Designing a minibinder against a GNAT family acetyltransferase

The target was an acetyltransferase of the GNAT family from Oxalobacteraceae, or possibly one domain of it. The site lay across several strands and their neighboring loops, where charged and hydrophobic side chains mingle.

Target sequence: MDLDLQFRLMKAAPTAKVLQAFRQDANMAGIAPPANAADARGRIQWISVELKNRQIGIARLELAAPEFCFVSELMILSAYRGQGIGHWVMKRVEQYCLELGIKRLLLEAGHGTDNFYKSQAFVADPLIPRLLRKEINPFQRKMFSPLFQ

The starting binder, 92 residues long: MKEKVEKLYELSNNPEESLEYLMEVRKEYNDDEFFEILIELAEKLEKEGKLKEFGKNLFGSEEGVNIPTSPPAMARYIMKYVDSEMEKKEKQ

Predicted starting complex, target first:
């Protein structure tokens, strides 16, 4: 994997043009992109995935601390898929959520992505069949911290 | 939107009527607008100490389900539950 990847917290939602370009590349039906105005409560954090200052992916995080982060709009441009970048992004999302005290990731898997998430230990929600969830375990990270080696 | 929140609040002790009305409201609003309705409802119920009981009644007291205890988490979970229930009805 190219180690020049960056996980960047965006200051604002992507523009409608940018979001639509990612959706077209992902062959997703068009949904009107969110207006930049809507999140007065500050619970939405967009992520830019960048390779040498080129945006090659995005994700939308809805932060409902401490209970969960709802992940949506995770898209990596098709030219960059198959290189483990999606897994890299999800590990960075887990780390980010752990730092915020969030206990669980929650998401809906798109068509053909179910195995991608289940290979990372996501399991079905007991009430809502389309939701997948993953518990974030803080003790595993603490035991292997480089600071104690 | 305020009228929808007030009616949902009035129905909050009747889970079957609440779910039916939630499905009607869901059809009238986009995702962001519906989420704002749900979070206003959840905040109102939380201020009165009723939010957790509302969730238990709406979801049918599912043991093993971690019912959300905060308004943002409850609002998102209710939205996904309503979408799931609407999908079930379409498949009859």

All structures and all shifts in binding described here came from computation, and none was checked by experiment.

At the start, the binder's third helix lay against target Arg41, and a loop reached target Pro126 and Glu67. Its fifth helix ran across target Phe68 and Phe70 toward Leu127 and Ile128. Each trial altered the best design so far, which we will call the template.

The first trial, R76H, reduced predicted binding. Arg76, in the binder's fifth helix, had formed a salt bridge with target Glu62 and rested against Phe68. Histidine still touched both, but offered Glu62 only a hydrogen bond, and the bridge from binder Lys80 to target Glu108 also disappeared. Losing these charge pairs probably outweighed any relief from removing a positive charge near target Arg60.

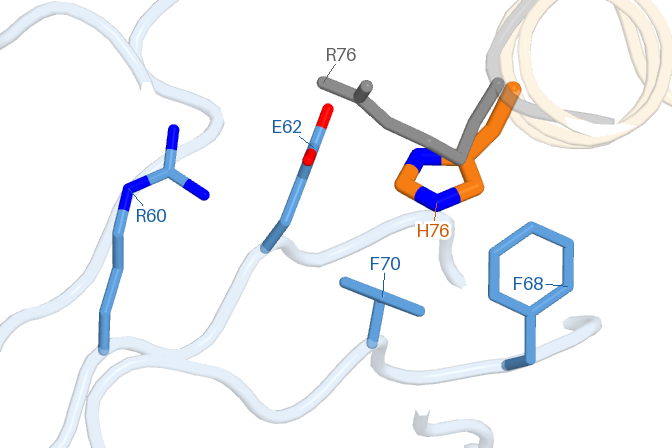
R76H beside target Arg60, Glu62, Phe68 and Phe70, with the old side chain gray, the new one orange and target residues blue. Only one of the repeated predictions is pictured each time, with dashes for its possible hydrogen bonds; the discussion ignores those that don't recur across predictions.

Next door along the same helical face, A73V brought a large predicted loss. Binder Ala73 had nestled against target Glu67 and Phe68. Valine kept only Phe68, while binder Arg76 and Lys80 lost some of their packing. The branched side chain may have been too bulky to let the helix sit closely.

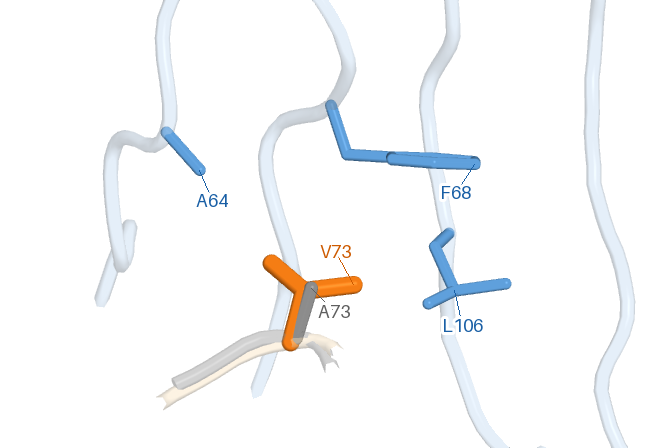
A73V with target Ala64, Phe68 and Leu106, the old binder laid onto the new pose.

With R76N, computed binding went down sharply. Like histidine, asparagine replaced the salt bridge to target Glu62 with a hydrogen bond, and this time the whole binder shifted. Together, the two substitutions suggested that this position benefits from arginine's reach and charge.

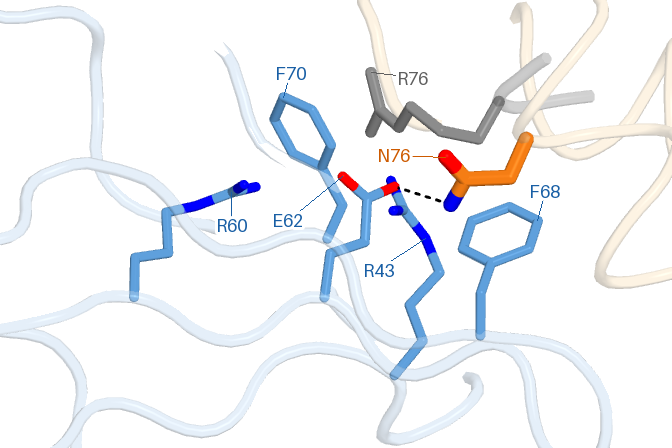
R76N among target Arg43, Arg60, Glu62, Phe68 and Phe70.

A73M+Y77R greatly decreased predicted affinity. Binder Tyr77, also in the fifth helix, had hydrogen-bonded to target Asp125 and lain against Leu127, Ile128 and Leu131. The variant could not be placed reliably, so its contacts were unknown. Crowding at position 73 and a charge among hydrophobic residues were both plausible causes.

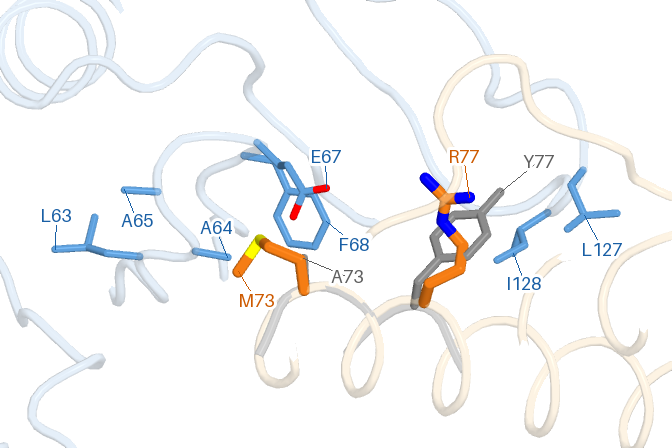
A73M+Y77R laid onto the earlier pose, with target residues including Glu67, Phe68, Leu127 and Ile128.

G64T left predicted binding essentially unchanged. This glycine in the binder's loop had only grazed target Pro126 and Arg133, and threonine found no lasting partner. The starting design remained the template.

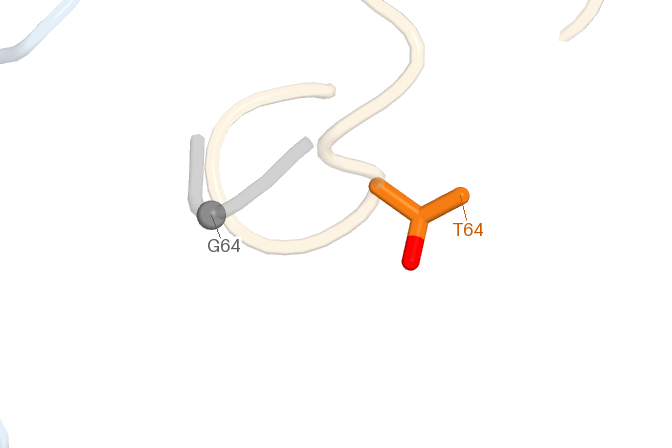
G64T, the old binder laid onto the new pose, with no target residue near enough to draw.

The pair P68N+P72R produced a predicted loss. Binder position 68, in the loop, hardly met the target either way. In the fifth helix, Pro72 had leaned on target Arg43, whereas arginine reached Ala64 and formed a salt bridge with Glu62. Binder Arg76 meanwhile lost its packing against that glutamate. The arginines may have competed, though removing two prolines could also have loosened the backbone.

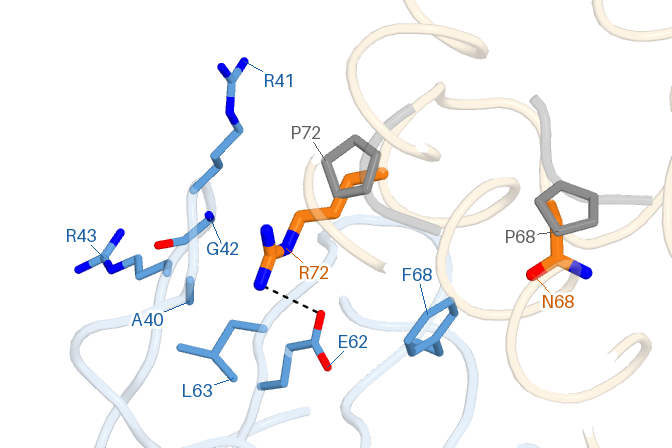
P68N+P72R near target residues including Arg41, Arg43, Glu62 and Phe68.

Predicted affinity fell steeply with Y81N. Tyr81, in the binder's fifth helix, had covered target Leu127 and Ile128, and without it no dependable binding position emerged. A small polar amide was presumably a poor substitute for a broad ring on that greasy patch.

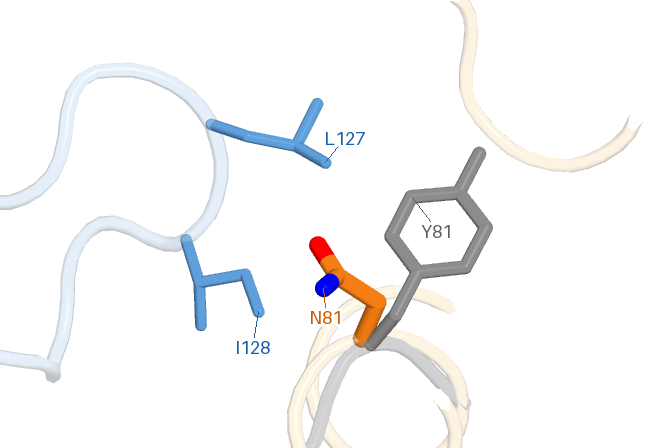
Y81N laid onto the earlier pose, beside target Leu127 and Ile128.

E43R+E62A+Y77D also gave a large predicted loss. Glu43, in the binder's third helix, had been paired with target Arg41, while the binder's own Glu62, in the loop, had no stable contact. Again the docking was uncertain. Arginine facing Arg41 could repel, as could aspartate beside target Asp125, but the trial could not apportion blame.

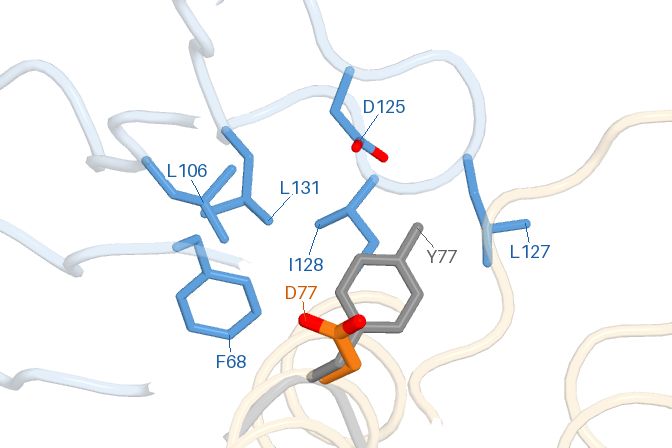
Y77D, from the triple change, laid onto the earlier pose near target residues including Asp125, Leu127, Ile128 and Leu131.

With N66E, predicted binding improved. Asn66, in the binder's loop, had merely brushed target Arg104 and Arg133. Glutamate formed a salt bridge with Arg104, despite lying near target Glu135, and binder Val65 gained contact with target Leu127. Firmer engagement of this edge of the site probably helped, and the variant became the template.

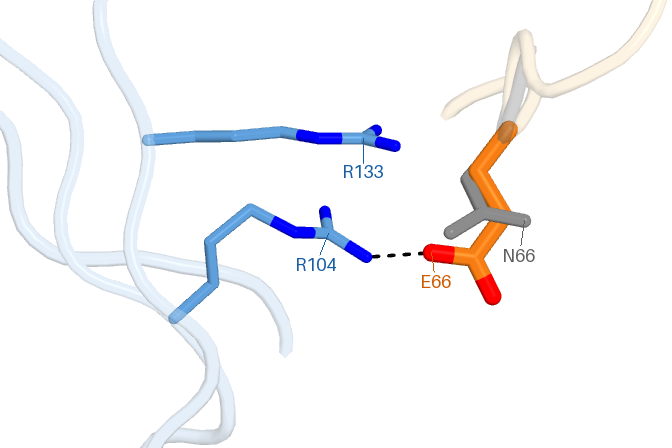
N66E beside target Arg104 and Arg133.

E40K+E62P made no appreciable difference to computed binding. Position 40, in the binder's third helix, only skimmed target Arg41 with either charge. Proline at binder position 62 came just within reach of target Leu127. Neither engaged the target much, and neither was kept.

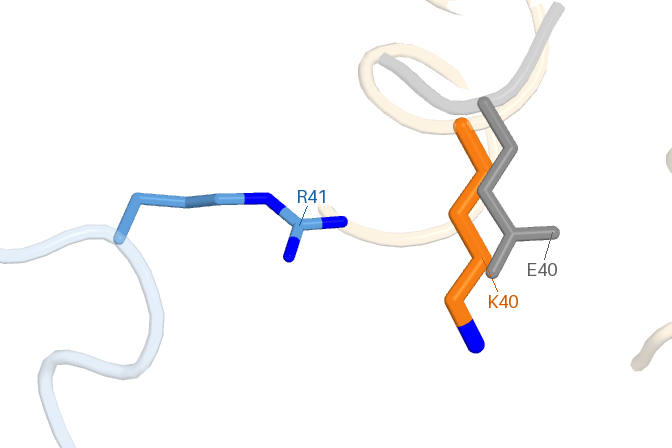
E40K, from the double change, beside target Arg41.

Predicted affinity increased with E62I+S70T. Isoleucine gave binder position 62 a hydrophobic contact with target Leu127, where glutamate had held nothing. Further along the loop, threonine preserved serine's hydrogen bonds to target Glu67. The new packing was the likelier explanation, although neither change was tested alone. Both joined the template.

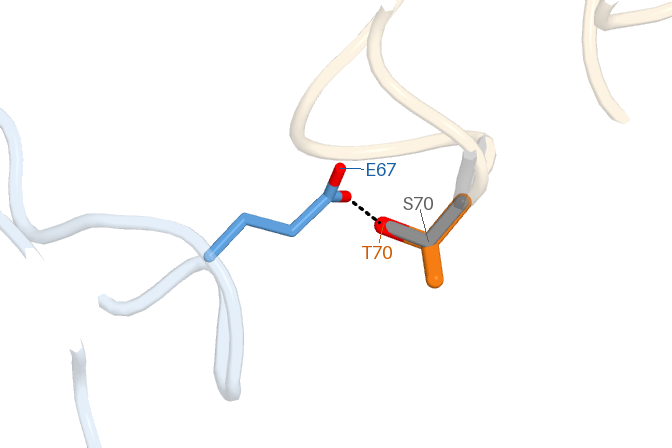
S70T, from the double change, beside target Glu67.

F35L+P72L+K80L yielded a predicted gain. In the binder's third helix, position 35 traded contact with target Glu62 for Arg43. Leu72 kept proline's contact with target Arg43 and added Ala64. Leu80 gave up lysine's salt bridge to target Glu108 and its contact with Ile128, settling against Phe70 and Leu131. That bridge was thus dispensable in this combination, perhaps because leucine suited the hydrophobic surroundings. All three changes were carried forward, with no way to divide the credit.

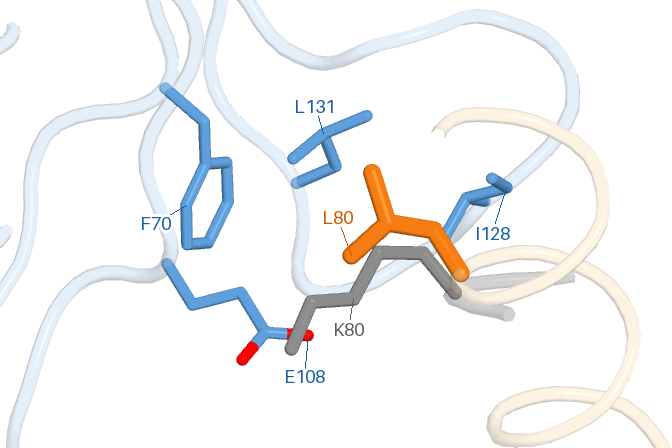
K80L, from the triple change, among target Phe70, Glu108, Ile128 and Leu131.

Computed binding went down with I62V+G64V+Y81T. Binder Ile62 had been touching target Pro126 and Leu127, but the shorter valine held neither, and Val64 found no partner. Thr81 scarcely reached target Ile128, where tyrosine had covered both it and Leu127. Thinner coverage of this patch was a likely cause, consistent with Y81N.

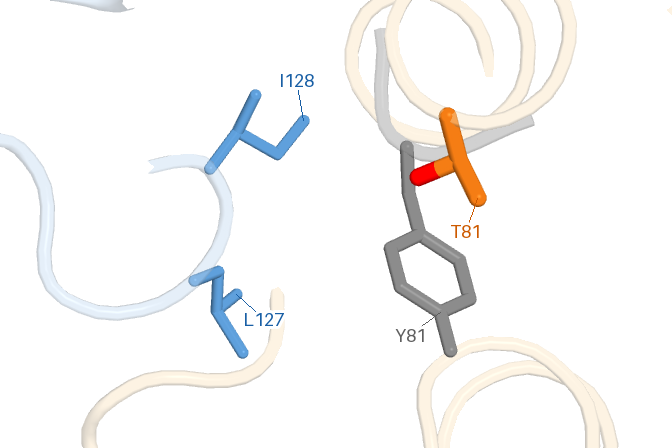
Y81T, from the triple change, beside target Leu127 and Ile128.

For E43R+G64A+A73M, predicted binding was greatly reduced. Binder position 43 lost its salt bridge to target Arg41, and Ala64 in the binder's loop made no lasting contact. Met73 still touched target Glu67 and Phe68, but the binder moved, and its Thr69 lost a backbone hydrogen bond to Glu67. The charge reversal, the extra bulk or both may have been responsible.

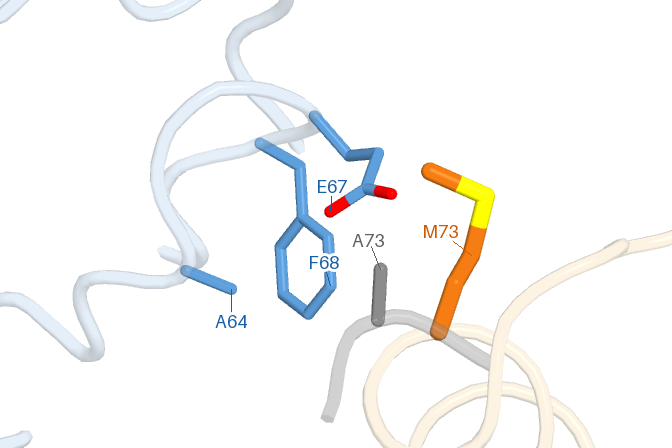
A73M, from the triple change, with target Ala64, Glu67 and Phe68.

After E66I, predicted affinity stayed about level. In the template, binder Glu66 bridged to target Lys103 and Arg104. Isoleucine instead lay against Arg104 and Arg133 and removed the negative charge near Glu135. Packing could apparently stand in for charge pairing here, but the template kept glutamate.

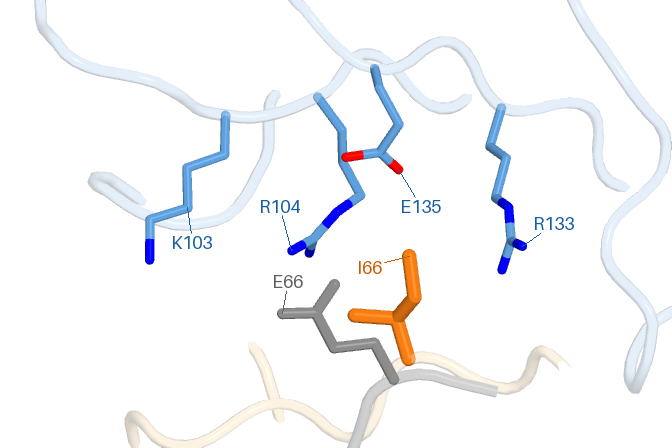
E66I among target Lys103, Arg104, Arg133 and Glu135.

E87N likewise left computed binding about where it was. Glu87, in the binder's fifth helix, by now had only a glancing contact with target Arg130, so asparagine's lack of a partner probably cost little. The change was not adopted.

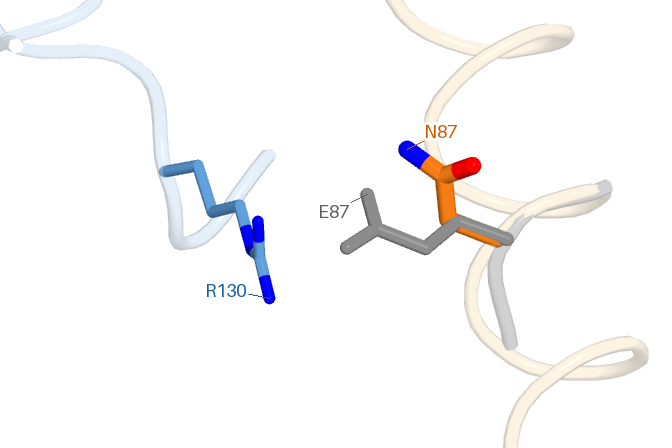
E87N near target Arg130.

The best design therefore carried F35L+E62I+N66E+S70T+P72L+K80L. It showed a large predicted gain over the start, with a confidently modelled interface.

Its sequence: MKEKVEKLYELSNNPEESLEYLMEVRKEYNDDEFLEILIELAEKLEKEGKLKEFGKNLFGSIEGVEIPTTPLAMARYIMLYVDSEMEKKEKQ

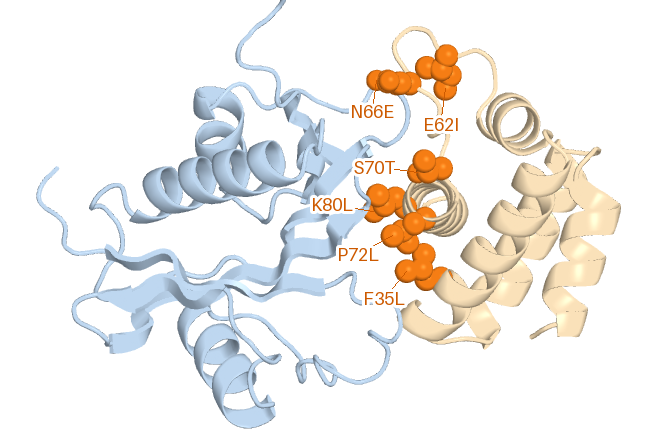
The final complex, target pale blue and binder pale orange, with side chains that differ from the start as orange spheres.

The predictions favored a binder anchored by its fifth helix: small Ala73 against target Glu67 and Phe68, long, positive Arg76 reaching target Glu62, and aromatic Tyr77 and Tyr81 over target Leu127 and Ile128. Leucines at binder positions 35, 72 and 80 were favored as a group. In the binder's loop, the preferred design had isoleucine at 62 against target Pro126 and Leu127, and hydroxyl side chains at 69 and 70 for target Glu67, while position 66 accepted glutamate or isoleucine against target Arg104. Acidic residues on the third helix complemented target Arg41 and Arg43.

The predictions argued against bulk at binder position 73, shorter neutral residues at 76 and small polar ones at 81. Charges at 77 and arginine at 43 also looked unfavorable, though they appeared only in combinations. The changes tried at the peripheral positions 40, 64 and 87 offered no predicted gain.